The target is a DUF473 domain-containing protein from Methanococcaceae, and the binder is a 90-residue minibinder.

Target sequence: MKVVVLTGIAPEGISKLVNNHLYTFNLKNFTNIIAITSSLDIGDFVFLTEMPKEDTIPGTEGVIAQIKSLKIVTQKEKLPYNEETEYVIAKIQLEVVGYGACVEIMDSKELLPITATVKINSIYN

Starting binder sequence: MTREELKEKMVDALIDEARKSRGETNPARVKEDLKRKLEEVVEENGLSPKKNAKLIEFIVETYYLFLNQLSGGEVTKAMFKLLDKVDLEQ

Structure prediction before any mutation:
Amino acid sequence: MKVVVLTGIAPEGISKLVNNHLYTFNLKNFTNIIAITSSLDIGDFVFLTEMPKEDTIPGTEGVIAQIKSLKIVTQKEKLPYNEETEYVIAKIQLEVVGYGACVEIMDSKELLPITATVKINSIYN
Amino acid sequence: MTREELKEKMVDALIDEARKSRGETNPARVKEDLKRKLEEVVEENGLSPKKNAKLIEFIVETYYLFLNQLSGGEVTKAMFKLLDKVDLEQ
Repeated sequence: MKVVVLTGIAPEGISKLVNNHLYTFNLKNFTNIIAITSSLDIGDFVFLTEMPKEDTIPGTEGVIAQIKSLKIVTQKEKLPYNEETEYVIAKIQLEVVGYGACVEIMDSKELLPITATVKINSIYN
Repeated sequence: MTREELKEKMVDALIDEARKSRGETNPARVKEDLKRKLEEVVEENGLSPKKNAKLIEFIVETYYLFLNQLSGGEVTKAMFKLLDKVDLEQ
């Protein structure tokens, strides 16, 4: 199946998604935010990997999930010495569908999201 | 004003300002002009540019990326998809 790939996903977040079967990510990576804003809607499938974009190659393993909710918001973070920063995040709620590996990588644009053909190795029960 | 009318005004404003910036080679200047124009639209429609500063910056950065990577029709479609996911504050 052809899907958009969300790269550089923290292993802790992937573990929570796998264990809880439904999980909301707060994504800060610009490539992932562009994928969510420009290419994805509720009901679409995505492939999640901890590998960065440049290391996402044929054979890369990951989780296949369906989008249940997505929004672009700001989040504030407190820094030392009473400093505060604000940044943009994508909040994306995902439900596990299965597990698989990349077969073919089909994105050539430098700052745009990766699209890949993924082979499904197992379906979540 | 409806949310759809605001989105249309924002996209129209970005397109118009991008046309005025044709020939400008400094990305920072183009982005600053786009940001200023979008702040005007947001304020004219009863929303706070200050409260929404990071979202406005994100919209501008993303629009600039799309201008350099996508065709004109693809840019417009992608921008409406983006704006459907963004909620600006008063």

The structures described here are computed models, and every effect on binding is likewise a calculated score, not a laboratory result.

## Design 1: p.Gln69Leu

The first change is to the starting binder, in its third helix. There Gln69 packs against the target's Leu112, and its backbone hydrogen-bonds to the target's Lys109. On the matter of p.Gln69Leu, binding is predicted to be essentially unaffected, so the template keeps Gln69. Leu69 makes the same contacts. The hydrogen bond comes from the backbone, which probably explains why it survives the loss of the side chain's amide.

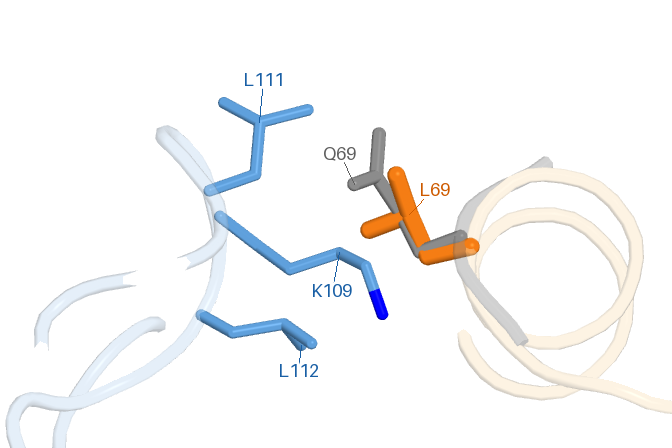
Close-up of p.Gln69Leu, with the old side chain in gray, the new one in orange and the target's Lys109, Leu111 and Leu112 in blue. Throughout, dashed lines are the polar contacts of just the one model drawn; the description keeps to bonds found in a majority of the models.

## Design 2: p.Leu82Ile

Leu82 sits in the binder's fourth helix, packed on the target's Thr37 and joined to it backbone to backbone. p.Leu82Ile: predicted binding improves over the template, and Ile82 is carried forward. The new side chain keeps both contacts and also reaches the target's Ser38. Nearby, the binder's Phe58 now packs on the target's Ile34 but no longer on Thr37. Leucine and isoleucine are equally large and greasy, so the gain probably reflects a better fit of shape, not added hydrophobicity.

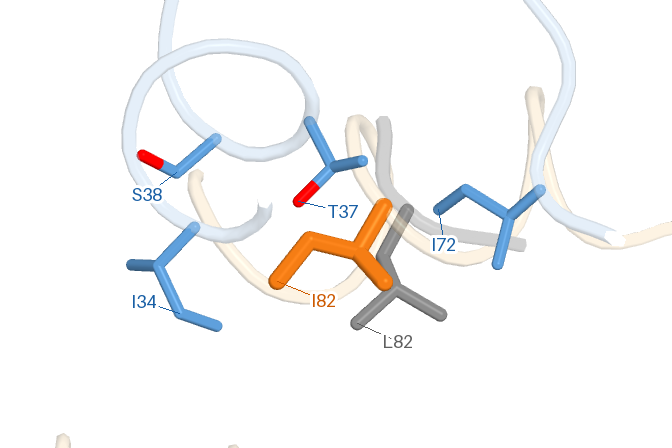
Close-up of p.Leu82Ile beside the target's Ile34, Thr37, Ser38 and Ile72.

## Design 3: p.Glu61Ser, p.Gln69Leu and p.Lys81Arg

Three changes go in together. In helix 3, Glu61 makes only marginal contact with the target's Phe30, while Gln69 now lies against Leu111. In helix 4, Lys81 packs on the target's Ser38 and forms a salt bridge with Asp41. Binding affinity following the three changes turns out about the same in the prediction, and none is kept. Ser61 rests on Phe30, and Leu69 is left with only a glancing contact at Lys109. Arg81 holds the salt bridge, adds a hydrogen bond to the backbone of Ser38 and extends to Ser39. Arginine and lysine are both positively charged, which likely explains the preserved pairing with Asp41.

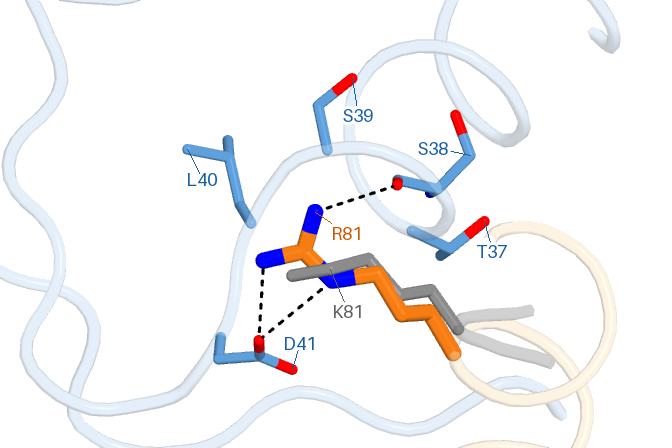
Close-up of p.Lys81Arg, with the target's Thr37, Ser38, Ser39, Leu40 and Asp41.

## Design 4: p.Phe58Met, p.Gln69Trp and p.Ile82Ala

In helix 3, Phe58 is buried among the target's Phe30, Ile33, Ile34, Ile72 and Val88, and Gln69 touches Leu111. In helix 4, Ile82 packs on Thr37 and Ser38. Assuming the binder acquires all three changes, the complex is predicted to be less stable, and the template stands. The binder settles in a shifted position. Met58 loses Ile34 and Val88 but touches Thr37, Trp69 moves to the target's Pro113, and Ala82 hardly reaches Thr37 and loses its backbone hydrogen bond there. Alanine's small side chain probably offers too little surface at position 82, though the combined test cannot say which change costs most.

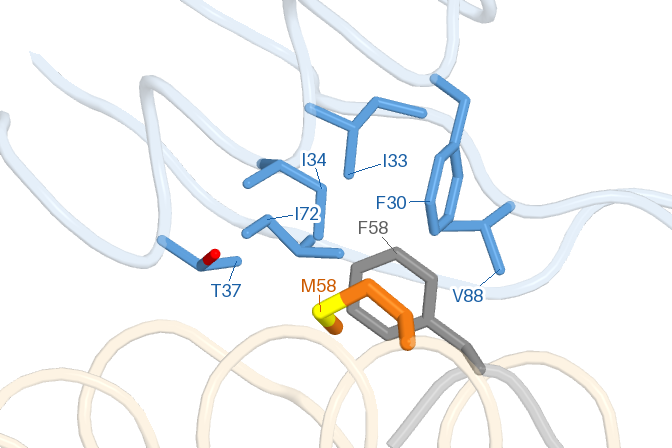
Close-up of p.Phe58Met, with the target's Phe30, Ile33, Ile34, Thr37, Ile72 and Val88.

## Design 5: p.Phe66Thr

Phe66, in helix 3, packs on the target's Ile34 and Ser38. Engineered into the template, p.Phe66Thr roughly preserves predicted binding, and Phe66 stays. Thr66 only grazes Ile34 and Leu111. A smaller side chain would be expected to bury less surface, so the contacts do not explain why the loss appears to cost so little.

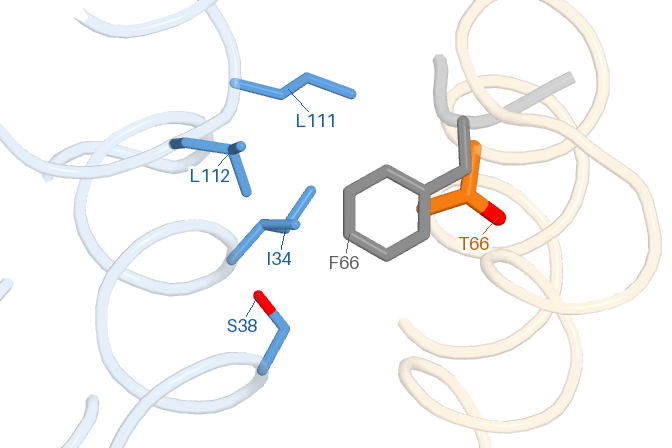
Close-up of p.Phe66Thr near the target's Ile34, Ser38, Leu111 and Leu112.

## Design 6: p.Phe66Glu

The same helix 3 residue, still packed on the target's Ile34 and Ser38, is now exchanged for an acid. On the matter of p.Phe66Glu, predicted binding suffers badly, and the change is dropped. Glu66 keeps only a slight contact with Ser38 and none with Ile34. The likely reason is the negative charge, which is poorly suited to a site beside a greasy isoleucine.

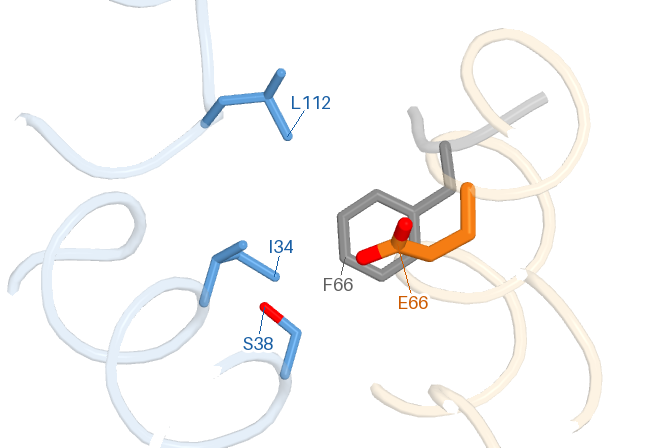
Close-up of p.Phe66Glu, with the target's Ile34, Ser38 and Leu112.

## Design 7: p.Leu55Phe, p.Phe58Thr and p.Ile82Leu

Two of these changes lie in helix 3. Leu55 packs on the target's Ile72, Val73, Thr74 and Val88, and Phe58 fills the pocket formed by Phe30, Ile33, Ile34, Ile72 and Val88. The third, in helix 4, returns Ile82 to leucine. With p.Leu55Phe, p.Phe58Thr and p.Ile82Leu together, predicted binding deteriorates sharply versus the template, and none is kept. Phe55 loses only Val88, but Thr58 retains Val88 alone, and Leu82 barely meets Thr37. Threonine is smaller and more polar than phenylalanine, so an underfilled pocket at position 58 is a plausible contributor, though not an isolated one.

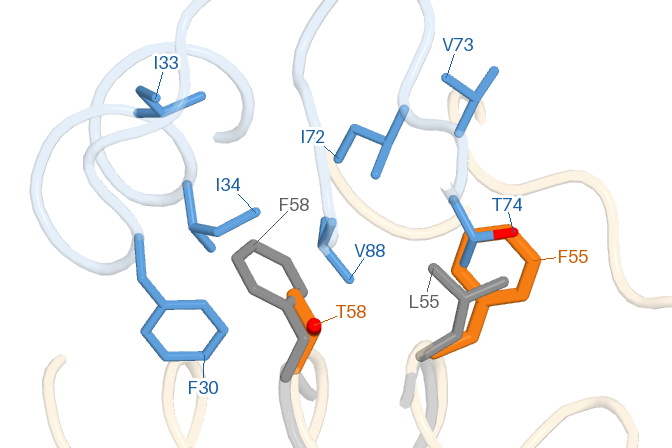
Close-up of p.Leu55Phe and p.Phe58Thr, with the target's Phe30, Ile33, Ile34, Ile72, Val73, Thr74 and Val88.

## Design 8: p.Glu61Gln

Glu61, in helix 3, lies at the margin of the target's Phe30. Binding affinity following p.Glu61Gln turns out about the same by prediction, and Glu61 remains. Gln61 does pack on Phe30. Glutamine is similar in size to glutamate but uncharged, which suggests that the negative charge matters little here.

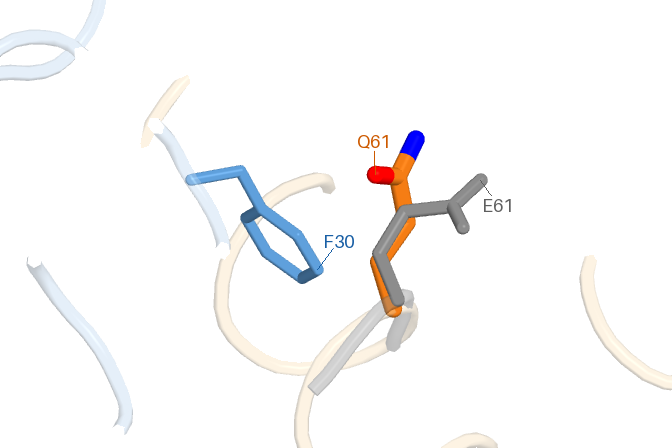
Close-up of p.Glu61Gln beside the target's Phe30.

## Design 9: p.Glu61Asp, p.Thr62Ala and p.Lys81Arg

In helix 3, Glu61 skirts the target's Phe30 and Thr62 packs on Ile34. In helix 4, Lys81 touches Ser38 and pairs with Asp41. Assuming the binder acquires these three changes, the complex is predicted to be more stable, and all three enter the template. Asp61 packs on Phe30, while Ala62 only brushes Phe30 and Ile34. Arg81 keeps the salt bridge and adds a hydrogen bond to the backbone of Ser39. That extra bond may help, but Arg81 brought no gain in its earlier combination, so the credit cannot be assigned.

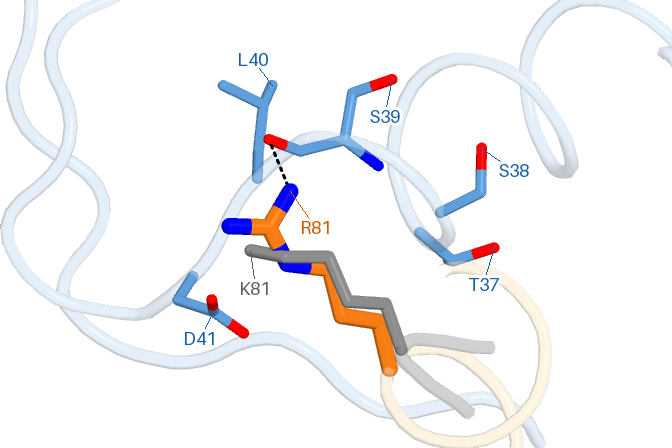
Close-up of p.Lys81Arg, with the target's Thr37, Ser38, Ser39, Leu40 and Asp41.

## Design 10: p.Ala78Lys

Ala78, in helix 4, comes only marginally close to the target's Ser38. Engineered into the template, p.Ala78Lys leaves predicted binding about as it was, and Ala78 stays for now. Lys78 packs on Ser38 and hydrogen-bonds to Ser39, and the binder's Arg81 also comes to rest on Ser39. The contacts do not explain why these additions bring no gain.

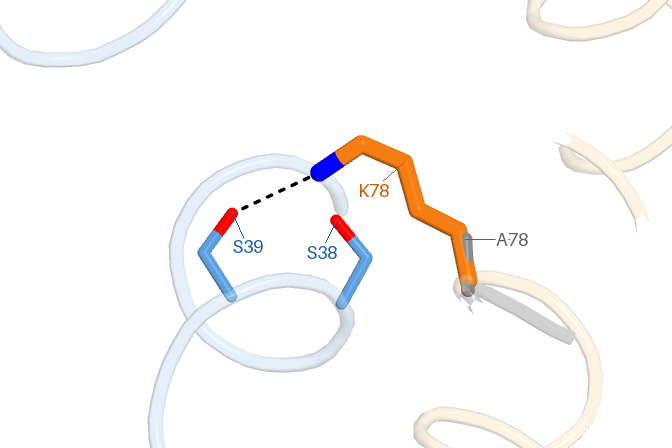
Close-up of p.Ala78Lys, with the target's Ser38 and Ser39.

## Design 11: p.Leu55Tyr, p.Ala78Lys and p.Glu89Lys

Leu55, in helix 3, packs on the target's Val73 and Thr74. Ala78, in helix 4, has its marginal contact with Ser38, and Glu89, in the C-terminal loop, has no steady partner. On the matter of these three changes together, predicted binding improves, and all are carried forward. Tyr55 keeps its packing and adds a hydrogen bond to the backbone of Ile72. Lys78 makes the same contacts as before, and Lys89 packs on Thr74, hydrogen-bonds to it and forms a salt bridge with the target's Glu86. Reversing the charge at 89 probably helps by placing a positive group near that acid. Lys78 alone made no difference, but the shares of Tyr55 and Lys89 remain unresolved.

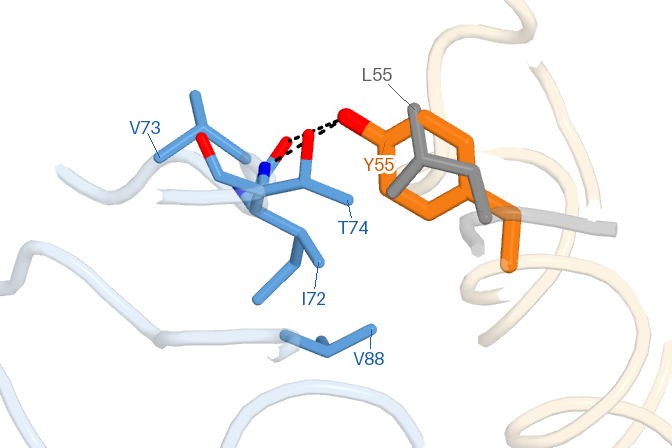
Close-up of p.Leu55Tyr, with the target's Ile72, Val73, Thr74 and Val88.

## Design 12: p.Tyr55Arg, p.Ile82Thr and p.Lys85Arg

Tyr55, in helix 3, packs on the target's Val73 and Thr74 and hydrogen-bonds to the backbone of Ile72. In helix 4, Ile82 packs on Thr37 and Ser38. Lys85 packs on Thr37 and Leu70, hydrogen-bonds to the backbones of Thr37 and Leu40, and pairs with Asp41. With p.Tyr55Arg, p.Ile82Thr and p.Lys85Arg, predicted binding deteriorates greatly versus the template, which is retained. Arg55 holds only Thr74, Thr82 loses Ser38, and Arg85 keeps its salt bridge but not its hydrogen bond to Thr37. Since the charge at 85 is unchanged, charge alone cannot explain the loss, and the three effects are not separable.

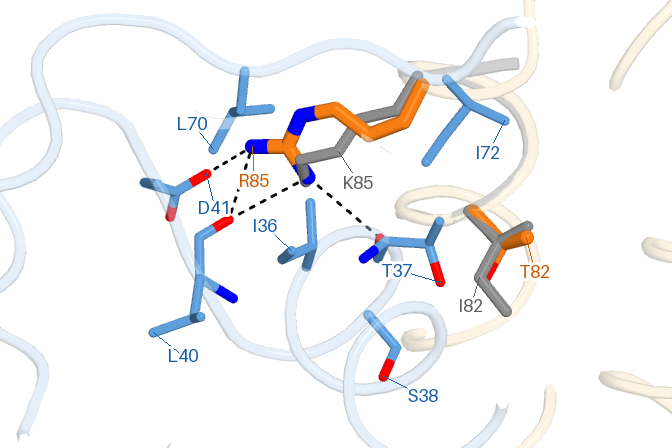
Close-up of p.Lys85Arg and p.Ile82Thr, with the target's Ile36, Thr37, Ser38, Leu40, Asp41, Leu70 and Ile72.

## Design 13: p.Lys7Ala, p.Tyr55Asn and p.Leu70Phe

Lys7, in helix 1, and Leu70, in a loop, have no steady contact with the target. Tyr55 packs on Val73 and Thr74 and bonds to the backbone of Ile72. Binding affinity following the three changes turns out lower in the prediction, and none is adopted. Ala7 still touches nothing, Phe70 only approaches Lys109, and Asn55 is reduced to a faint contact with Thr74. Asparagine is smaller than tyrosine and lacks its aromatic ring, which may account for part of the loss.

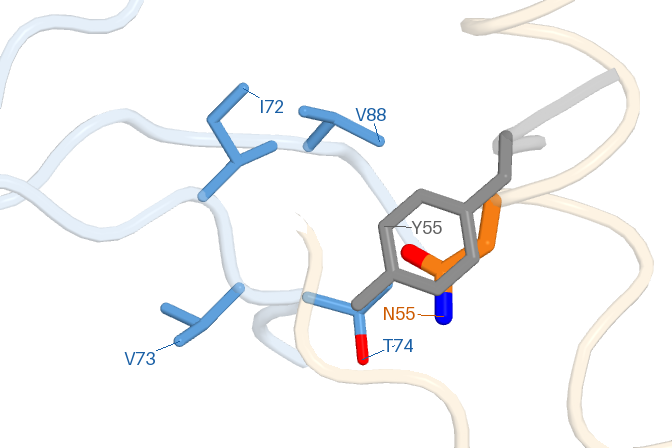
Close-up of p.Tyr55Asn, with the target's Ile72, Val73, Thr74 and Val88.

## Design 14: p.Phe66Val

Phe66, in helix 3, now packs on the target's Leu112 as well as on Ile34 and Ser38. Assuming the binder acquires p.Phe66Val, the complex is predicted to be less stable, and Phe66 is kept. Val66 has little more than a brush with Ile34, and the binder's Tyr55 loses its hydrogen bond to Ile72. Valine is greasy but smaller, so lost packing is a reasonable inference. Threonine's similar loss of contact cost little in an earlier template, however, so size cannot be the whole story.

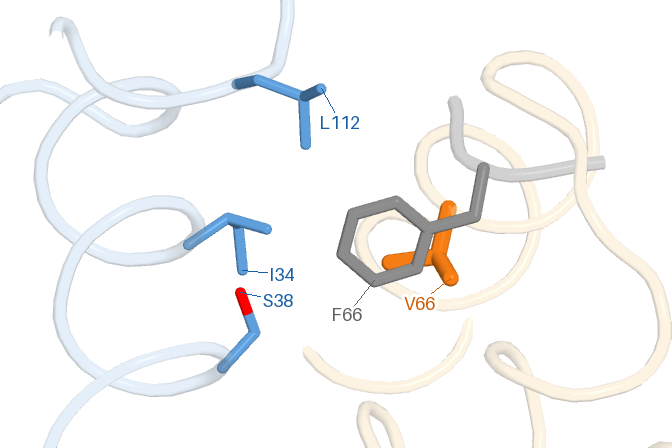
Close-up of p.Phe66Val, with the target's Ile34, Ser38 and Leu112.

## Design 15: p.Tyr55Leu, p.Leu65Ala and p.Thr76Met

In helix 3, Tyr55 contacts the target's Ile72, Val73 and Thr74, and Leu65 packs on Phe30, Ile34, Leu111 and Leu112. Thr76, in helix 4, has no steady contact. Engineered into the template together, the three changes roughly preserve predicted binding, and the template is unchanged. Leu55 packs on Ile72, Val73 and Thr74 without tyrosine's hydrogen bond, Ala65 keeps only Phe30, and Met76 touches nothing. Leucine's greasy side chain probably suits the strand at 55, but offsetting effects among the three cannot be excluded.

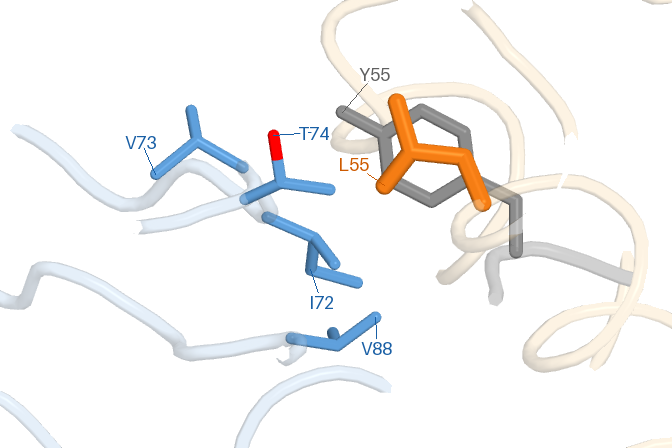
Close-up of p.Tyr55Leu, with the target's Ile72, Val73, Thr74 and Val88.

## Design 16: p.Lys78Leu, p.Arg81Lys and p.Val86Ala

In helix 4, Lys78 packs on the target's Ser38 and hydrogen-bonds to Ser39. Arg81 packs on both serines, bonds to the backbone of Ser38 and pairs with Asp41. Val86, in the loop that follows, packs on Ile72. On the matter of these three changes, predicted binding suffers greatly, and all are rejected. Leu78 and Lys81 keep only Ser38, while Ala86 still meets Ile72. Leucine cannot replace lysine's hydrogen bond, and the lost salt bridge at 81 probably adds to the cost, but no single change can be blamed.

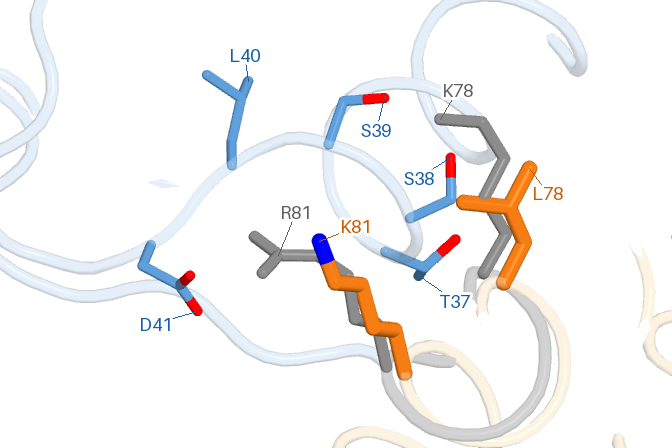
Close-up of p.Arg81Lys and p.Lys78Leu, with the target's Thr37, Ser38, Ser39, Leu40 and Asp41.

## Design 17: p.Lys85Leu

Lys85, in helix 4, packs on the target's Thr37 and Leu70, hydrogen-bonds to the backbones of Thr37 and Leu40, and forms a salt bridge with Asp41. p.Lys85Leu: predicted binding deteriorates severely versus the template, so Lys85 stays. Leu85 keeps the packing, adds Ile72 and gains a backbone-to-backbone hydrogen bond there, but the side chain's polar contacts vanish. The likely reason is that leucine has no charge to offer Asp41.

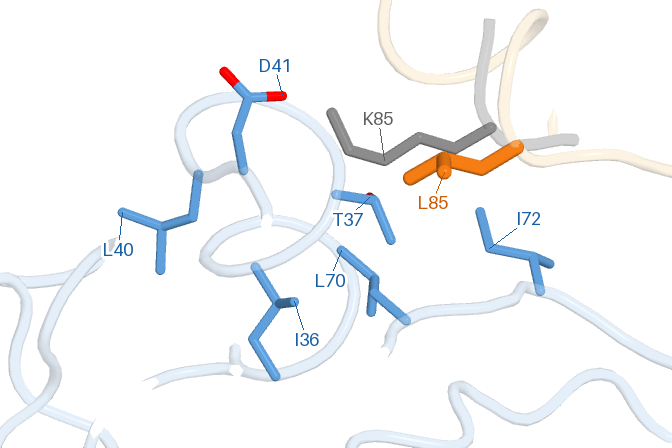
Close-up of p.Lys85Leu, with the target's Ile36, Thr37, Leu40, Asp41, Leu70 and Ile72.

## Design 18: p.Arg81Tyr

Arg81, in helix 4, packs on the target's Ser38 and Ser39, bonds to the backbone of Ser38 and pairs with Asp41. Binding affinity following p.Arg81Tyr turns out lower by prediction, and Arg81 is retained. Tyr81 still packs on both serines and adds Leu40, but loses the hydrogen bond and the salt bridge. Tyrosine is neutral, so the missing positive charge near Asp41 is the probable cause.

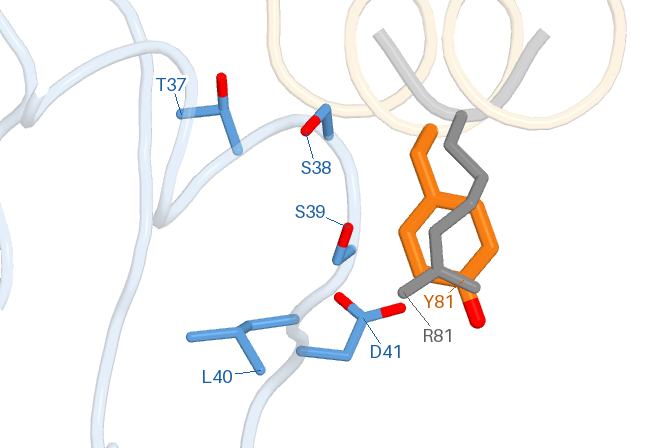
Close-up of p.Arg81Tyr, with the target's Thr37, Ser38, Ser39, Leu40 and Asp41.

## The best design

The best design is the template left by design 11. It differs from the start by p.Leu55Tyr, p.Glu61Asp, p.Thr62Ala, p.Ala78Lys, p.Lys81Arg, p.Leu82Ile and p.Glu89Lys, and its predicted binding is far better.

Final binder sequence: MTREELKEKMVDALIDEARKSRGETNPARVKEDLKRKLEEVVEENGLSPKKNAKYIEFIVDAYYLFLNQLSGGEVTKKMFRILDKVDLKQ

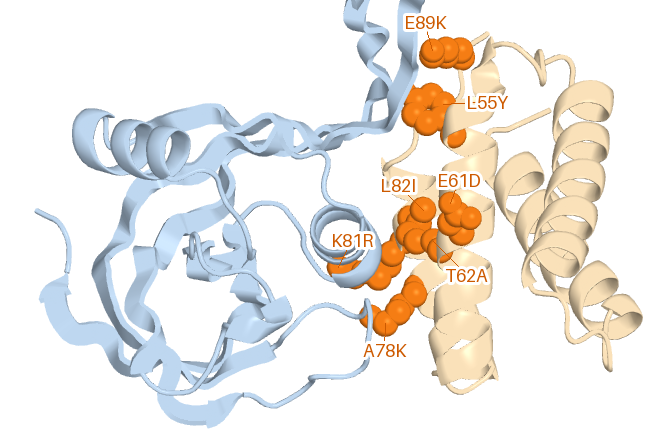
The whole final complex, with the target in pale blue, the binder in pale orange and the side chains that differ from the start as orange spheres.

## What this target wants from a binder

The predictions favor a greasy face on helix 3 and a positively charged one on helix 4. Phe58 fills the pocket around the target's Phe30, Ile33, Ile34 and Val88; smaller replacements appeared only in losing combinations, so its importance is likely but not isolated. At 66, phenylalanine is the safest choice: glutamate is strongly disfavored and valine disfavored, though threonine was tolerated in an earlier template. Position 55 appears to suit tyrosine or leucine, with arginine and asparagine seen only in combinations that lost.

On helix 4, Lys85 is the clearest requirement, since leucine there is very costly. Position 81 favors arginine, which reaches the target's Ser38 and Asp41 together; tyrosine is worse. Isoleucine at 82 is favored over leucine by a direct comparison. Lys89, near the target's Glu86, is promising but untested alone.

Positions 61 and 69 look more forgiving, as single changes to glutamine and leucine, respectively, made little difference. Lys78 adds contacts without a gain of its own. Above all, the predictions advise against placing an acid beside the target's Ile34 or removing positive charge near its Asp41.